# Nanobody variants against human CHCHD7

The target was human coiled-coil-helix-coiled-coil-helix domain-containing protein 7 (CHCHD7).

Target sequence: MPSVTQRLRDPDINPCLSESDASTRCLDENNYDRERCSTYFLRYKNCRRFWNSIVMQRRKNGVKPFMPTAAERDEILRAVGNMPY

Starting nanobody, numbered sequentially rather than by an antibody scheme: EVQLVESGGGLVQPGRSLTLSCAASGFTFSSYAMGWYRQAPGKQRELVAAIYSGSTLYADSVKGRFTISRDNAKNSIYLQMNSLRPEDTALYYCAKPEYAWASYFMSHGMDYWGQGTQVTVSS

The predicted pose of the binder on its target:
């Protein structure tokens, strides 16, 4: 099993890497004023919610991996048409 | 509804030990990563220890002194804190991620937090 750090930075494993990084960057740039970063926290939360719905669907249907890879996620987002988060 | 209730904090002298407990409810406890975090006044909340699926993770500052454990039958995690130092003084929180899949990242993506239990290490 790869280290936690490797798992966090691997786009095939972590579907919300960009959103997490954007939240961290916002805090760094705003002296950790969380109120100024609420939009980024919301996007990160919605990202996790969206991919959870996809994971649940794939578990139900027996499609592995349950968390889609980065390439599979790109295809899903294209099919949705609008960014869901 | 998710509830996380910490207990076991207190005032102790340097070099002493404490055991913290966190009782959890409202979710399938064994399916989730759990963690202990702490926040000292004026500082950011930081990871202390996390546990998931037989694996543990510790902050460097507590390795060898603190031990996280879990009891799935009691829906609880514990933090055994030995050789306490004044710099361990903080409010200690129990935490979990909202979604089971996020547990793969251990201490990252925690969404639910208890109210915390105060640990004060002073002469």
């Amino acid at each position: 099993m790869p280290s936690v750090t490797q798992r966090l930075r691997d786009p095939d494993i972590n579907p919300c890497l960009s959103e997490s990084d954007a939240s961290t960057r916002c805090l760094d740039e705003n002296n950790y004023d969380r109120e100024r970063c609420s939009t980024y926290f919301l996007r990160y939360k919605n990202c996790r919610r969206f991919w959870n719905s996809i994971v649940m669907q794939r578990r139900k249907n027996g499609v592995k991996p349950f968390m889609p890879t980065a390439a599979e996620r790109d295809e899903i987002l294209r099919a949705v048409g609008n960014m869901p988060y | 509804e998710v509830q996380l209730v910490e207990s076991g904090g207190g005032l102790v002298q340097p070099g002493r030990s404490l055991t913290l407990s966190c009782a959890a409810s409202g979710f399938t406890f064994s399916s989730y990563a759990m963690g202990w975090y702490r926040q000292a006044p004026g500082k950011q909340r930081e990871l202390v220890a996390a546990i998931y699926s037989g694996s543990t993770l510790y902050a460097d500052s507590v390795k060898g002194r603190f031990t996280i454990s879990r009891d799935n039958a009691k829906n609880s995690i514990y933090l055994q804190m030995n050789s306490l130092r004044p710099e361990d003084t903080a409010l200690y929180y129990c935490a979990k991620p909202e979604y089971a899949w996020a547990s793969y990242f251990m201490s990252h993506g925690m969404d639910y937090w208890g109210q915390g239990t105060q640990v004060t290490v002073s002469s």

All structures and binding effects described here were predicted by computation, and none was measured.

## 1. A100->R

The CDR3 mutation A100->R made the nanobody far less likely to bind, by the model. Alanine had made no consistent target contact, and the arginine design could not be placed reliably, so contacts did not explain the loss. The starting nanobody remained the parent sequence.

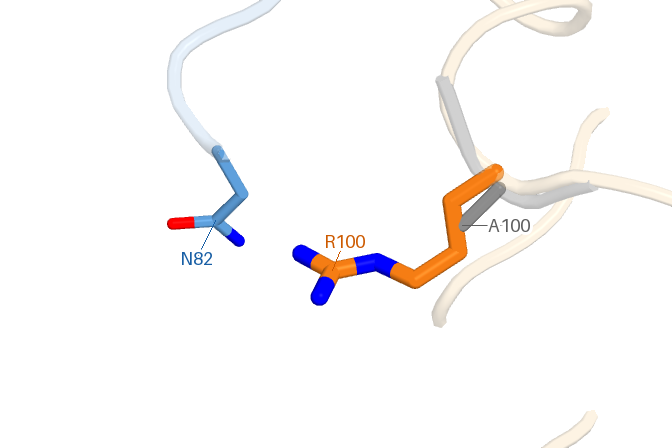
A100->R near target N82, with the old binder overlaid on the new pose, the old side chain gray, the new one orange and target residues blue. Throughout, dashed lines are the polar contacts of just the one model drawn; the text counts only contacts that most of the models share.

## 2. F105->T

With F105->T in CDR3, predicted binding became less likely, and the mutation was dropped. Phenylalanine had rested against target R7, L8, I13 and N14, whereas the threonine design had no dependable pose. A small polar side chain probably could not replace the ring's broad nonpolar surface.

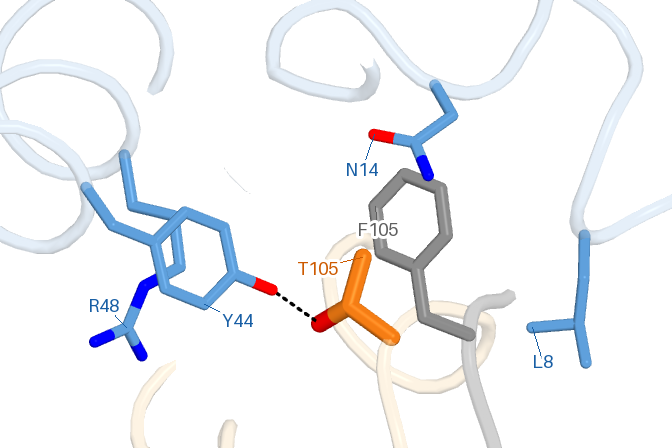
F105->T with target L8, N14, Y44 and R48, the old binder overlaid on the new pose.

## 3. A100->D

The model rated A100->D far more likely to bind, and this design became the parent sequence. Where alanine had lacked a partner, aspartate formed a salt bridge with target R59. That positive neighbor may also explain why arginine fared badly here. The pose shifted too: binder W101 reached target V55, and binder Y104 left target R7 and I13 for S20.

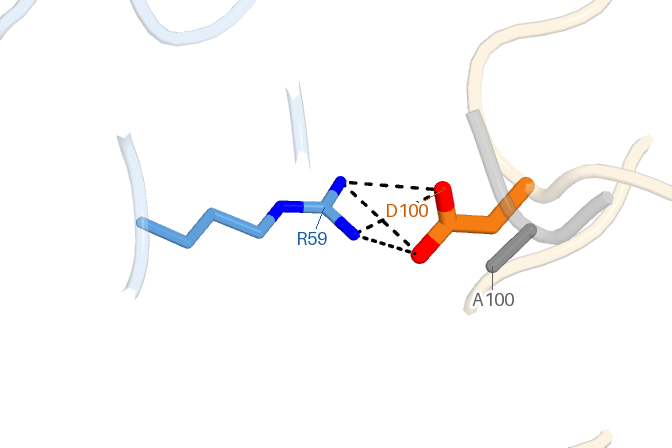
A100->D beside target R59.

## 4. Y99->Q/S103->N

Combining Y99->Q/S103->N in CDR3 left modelled binding far less likely, so neither was kept. Tyrosine had lain against target R48, R49 and N52, while glutamine only grazed R48 and N52. Binder S103 had brushed target L8 and N14, and N103 made a backbone hydrogen bond to target Y44.

The pose moved, costing binder D100 its salt bridge and binder W101 its hold on target N52. Losing the tyrosine ring may have unsettled these neighbors, though neither mutation was tested alone.

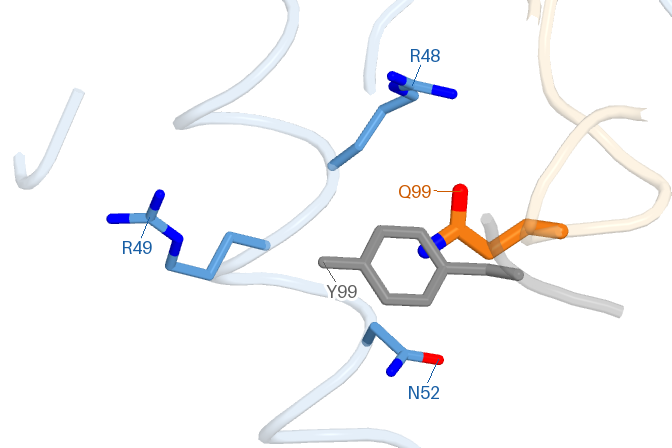
Y99->Q with target R48, R49 and N52.

## 5. Y99->W/M106->W

The CDR3 pair Y99->W/M106->W was predicted to be far less likely to bind and was set aside. In the parent sequence, Y99 lay against target R48, R49 and N52, and M106 had no stable contact. No trustworthy pose emerged with the tryptophans; either might have been too bulky.

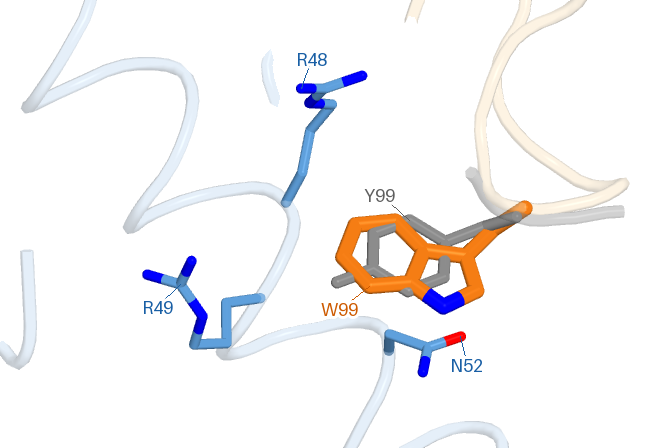
Y99->W with target R48, R49 and N52.

## 6. M106->D/H108->L

M106->D/H108->L, both in CDR3, raised the modelled likelihood of binding and entered the parent sequence. Unlike methionine, D106 hydrogen-bonded to target S20. Leucine kept histidine's contacts with target F41 and Y44 and added S23, while binder Y104 moved from target S20 toward C16 and R48. An acceptor near a hydroxyl and a nonpolar group against aromatic rings were both plausible gains, but their contributions could not be separated.

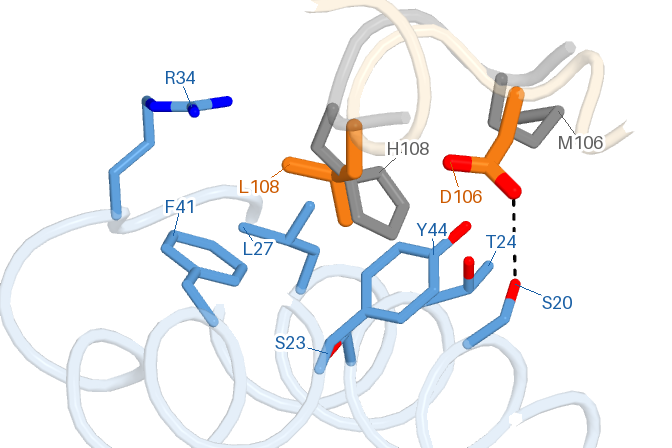
M106->D/H108->L among target S20, S23, F41 and Y44.

## 7. D111->R

Reversing a CDR3 charge with D111->R made binding far less likely in the prediction, and aspartate stayed. It had formed a salt bridge with target R48. The mutant's placement was uncertain, but repulsion between the arginines was a reasonable explanation.

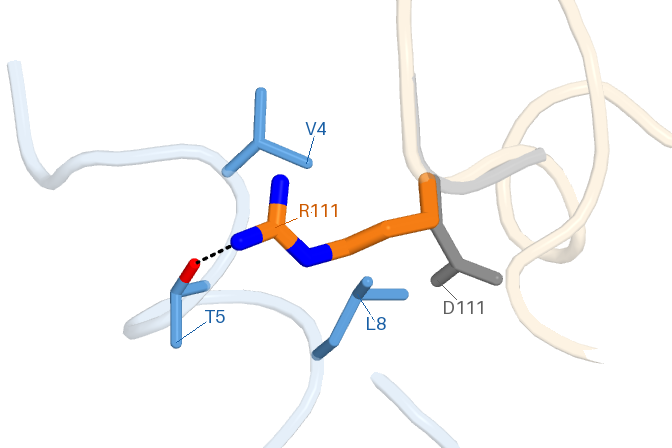
D111->R with target V4, T5 and L8, the old binder overlaid on the new pose.

## 8. S107->V/D111->Q

The CDR3 design S107->V/D111->Q was about as likely to bind as the parent sequence, by the model, and did not replace it. Neither serine nor valine at 107 engaged the target steadily. Glutamine gave up the salt bridge to target R48, but binder E98 formed one instead. This compensation may explain why a neutral residue at 111 was tolerated when a positive one was not.

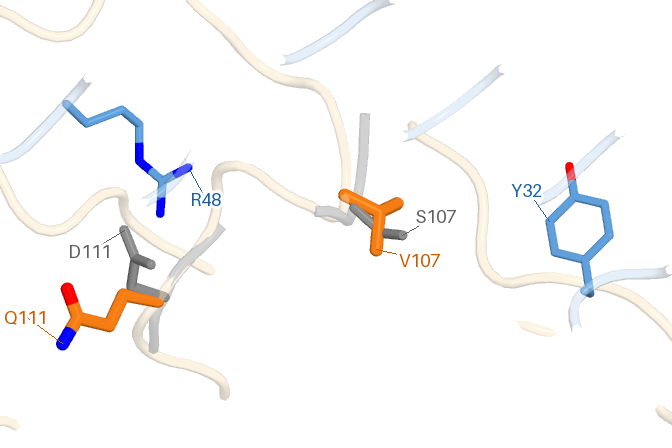
S107->V/D111->Q with target Y32 and R48.

## 9. S55->F/S107->M

S55->F/S107->M, in CDR2 and CDR3 respectively, left the predicted chance of binding essentially unchanged and was not carried forward. Serine 55 had touched target V4, and phenylalanine met target R7 instead, apparently an even trade. Methionine at 107, like serine, found no lasting partner.

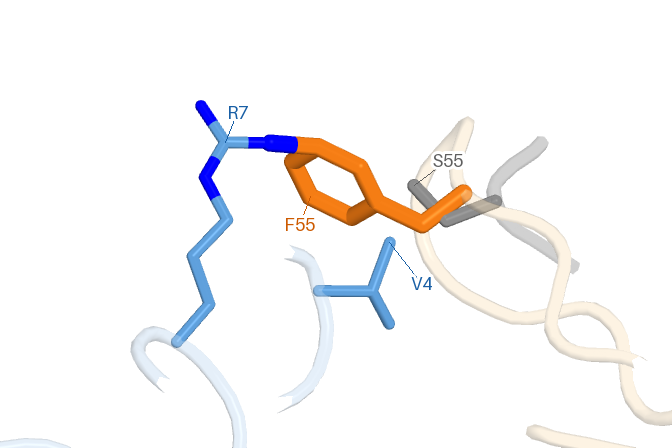
S55->F with target V4 and R7.

## 10. W101->K

After W101->K in CDR3, the nanobody was computed to be far less likely to bind, so tryptophan was retained. It had contacted target P15, R48, W51, N52, V55 and M67 and hydrogen-bonded to N52. The lysine design had no reliable pose. A flexible, charged chain was probably a poor match for this largely nonpolar patch.

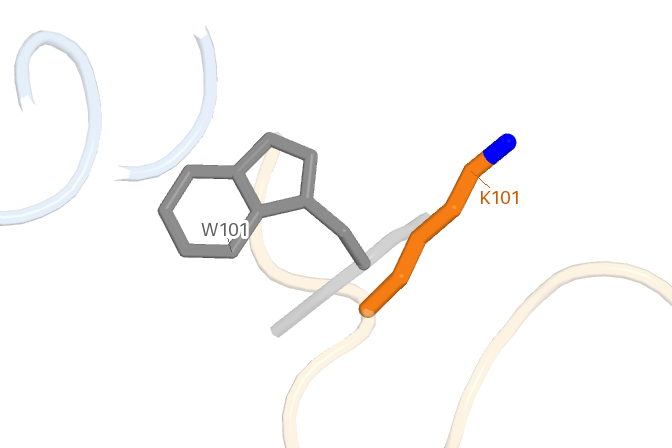
W101->K, with the old binder overlaid on the new pose and no target residue near enough to draw.

## 11. S103->T/S107->E

By the model, S103->T/S107->E was more likely to bind, and it became the parent sequence. Threonine preserved serine's hydrogen bond to target N14, while glutamate gave the previously unengaged position 107 a salt bridge with target R34. Binder Y52 also gained contact with target L8, and binder D106 with target Y44. The new charge pair, unavailable to valine or methionine, was a plausible contributor, although threonine may have helped too.

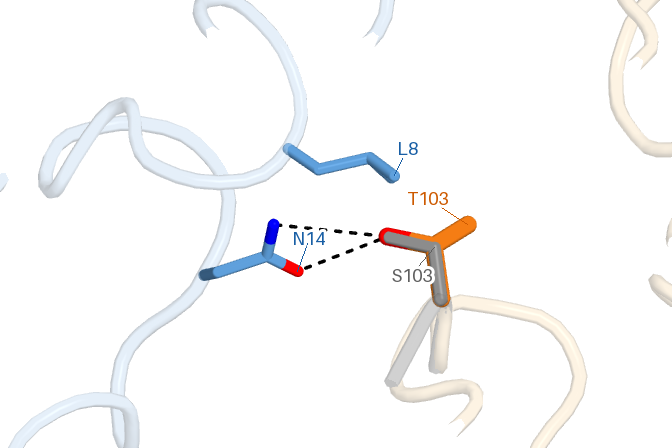
S103->T with target L8 and N14.

## 12. Y52->F/Y104->V

Y52->F/Y104->V made little difference to the modelled likelihood of binding, and the parent sequence stood. In CDR2, phenylalanine kept tyrosine's contacts with target V4 and L8. In CDR3, Y104 had nestled against target N14, C16, Y44 and R48 and hydrogen-bonded to the C16 backbone; valine merely skimmed N14, S20 and Y44.

Binder D106 also lost its hydrogen bonds. New contact between binder L108 and target L27, and a salt bridge from binder D111 to target K45, may have offset these losses.

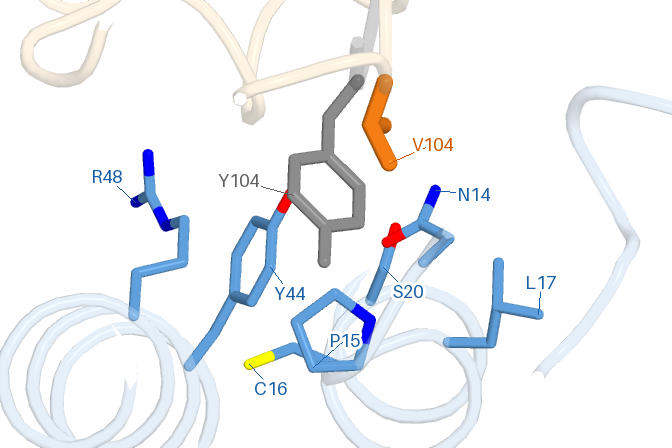
Y104->V among target N14, C16, S20, Y44 and R48.

## 13. W101->Y

W101->Y lowered the predicted likelihood of binding and was not kept. Tyrosine still touched target M67 and hydrogen-bonded to the backbone of target I13, but lost tryptophan's other contacts, including the hydrogen bond to target N52. The smaller ring seemed unable to span the same patch.

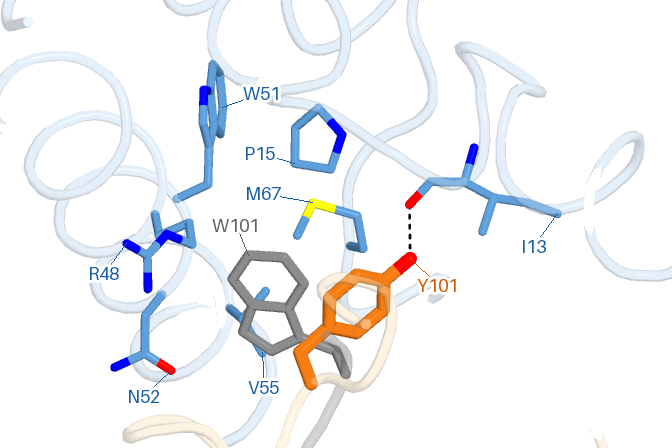
W101->Y among target I13, P15, W51, N52, V55 and M67.

## 14. Y104->F

The model judged Y104->F less likely to bind, and tyrosine stayed. Phenylalanine contacted target N14, P15 and R48 but lost C16 and Y44, and binder D106 lost its hydrogen bond to target S20. Removing the hydroxyl eliminated the bond to the C16 backbone. However, the valine design also lacked that bond without a net penalty, so its loss alone did not explain the result.

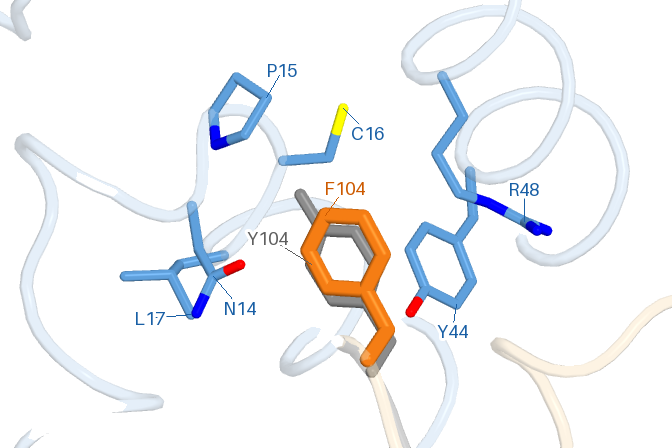
Y104->F among target N14, P15, C16, Y44 and R48.

## The final design and what the predictions favored

The best design carried A100->D/S103->T/M106->D/S107->E/H108->L and was far more likely to bind than the start, by the model, with a confidently predicted interface.

Final sequence: EVQLVESGGGLVQPGRSLTLSCAASGFTFSSYAMGWYRQAPGKQRELVAAIYSGSTLYADSVKGRFTISRDNAKNSIYLQMNSLRPEDTALYYCAKPEYDWATYFDELGMDYWGQGTQVTVSS

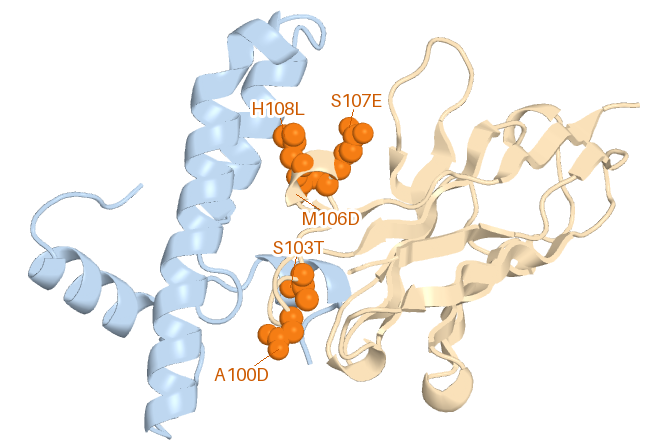
The final complex, with the target pale blue, the binder pale orange and side chains that differ from the start as orange spheres.

The predictions favored an interface carried by CDR3 aromatics: Y99 against target R48, R49 and N52, W101 across the patch around target W51 and V55, and F105 on target L8. Tyrosine was preferred to phenylalanine at binder position 104, though valine was tolerated alongside Y52->F.

Around these rings, the favored design paired acidic binder residues with target arginines: D100 with R59, E107 with R34 and D111 with R48. Only A100->D was an improvement tested alone. Paired mutations also supported hydrogen-bonding side chains at binder positions 103 and 106 and a nonpolar leucine at 108.

The predictions argued against positive charge at binder positions 100, 101 and 111, and against smaller replacements for W101 or F105. Replacing Y99 also looked risky, though it was only tried alongside other mutations.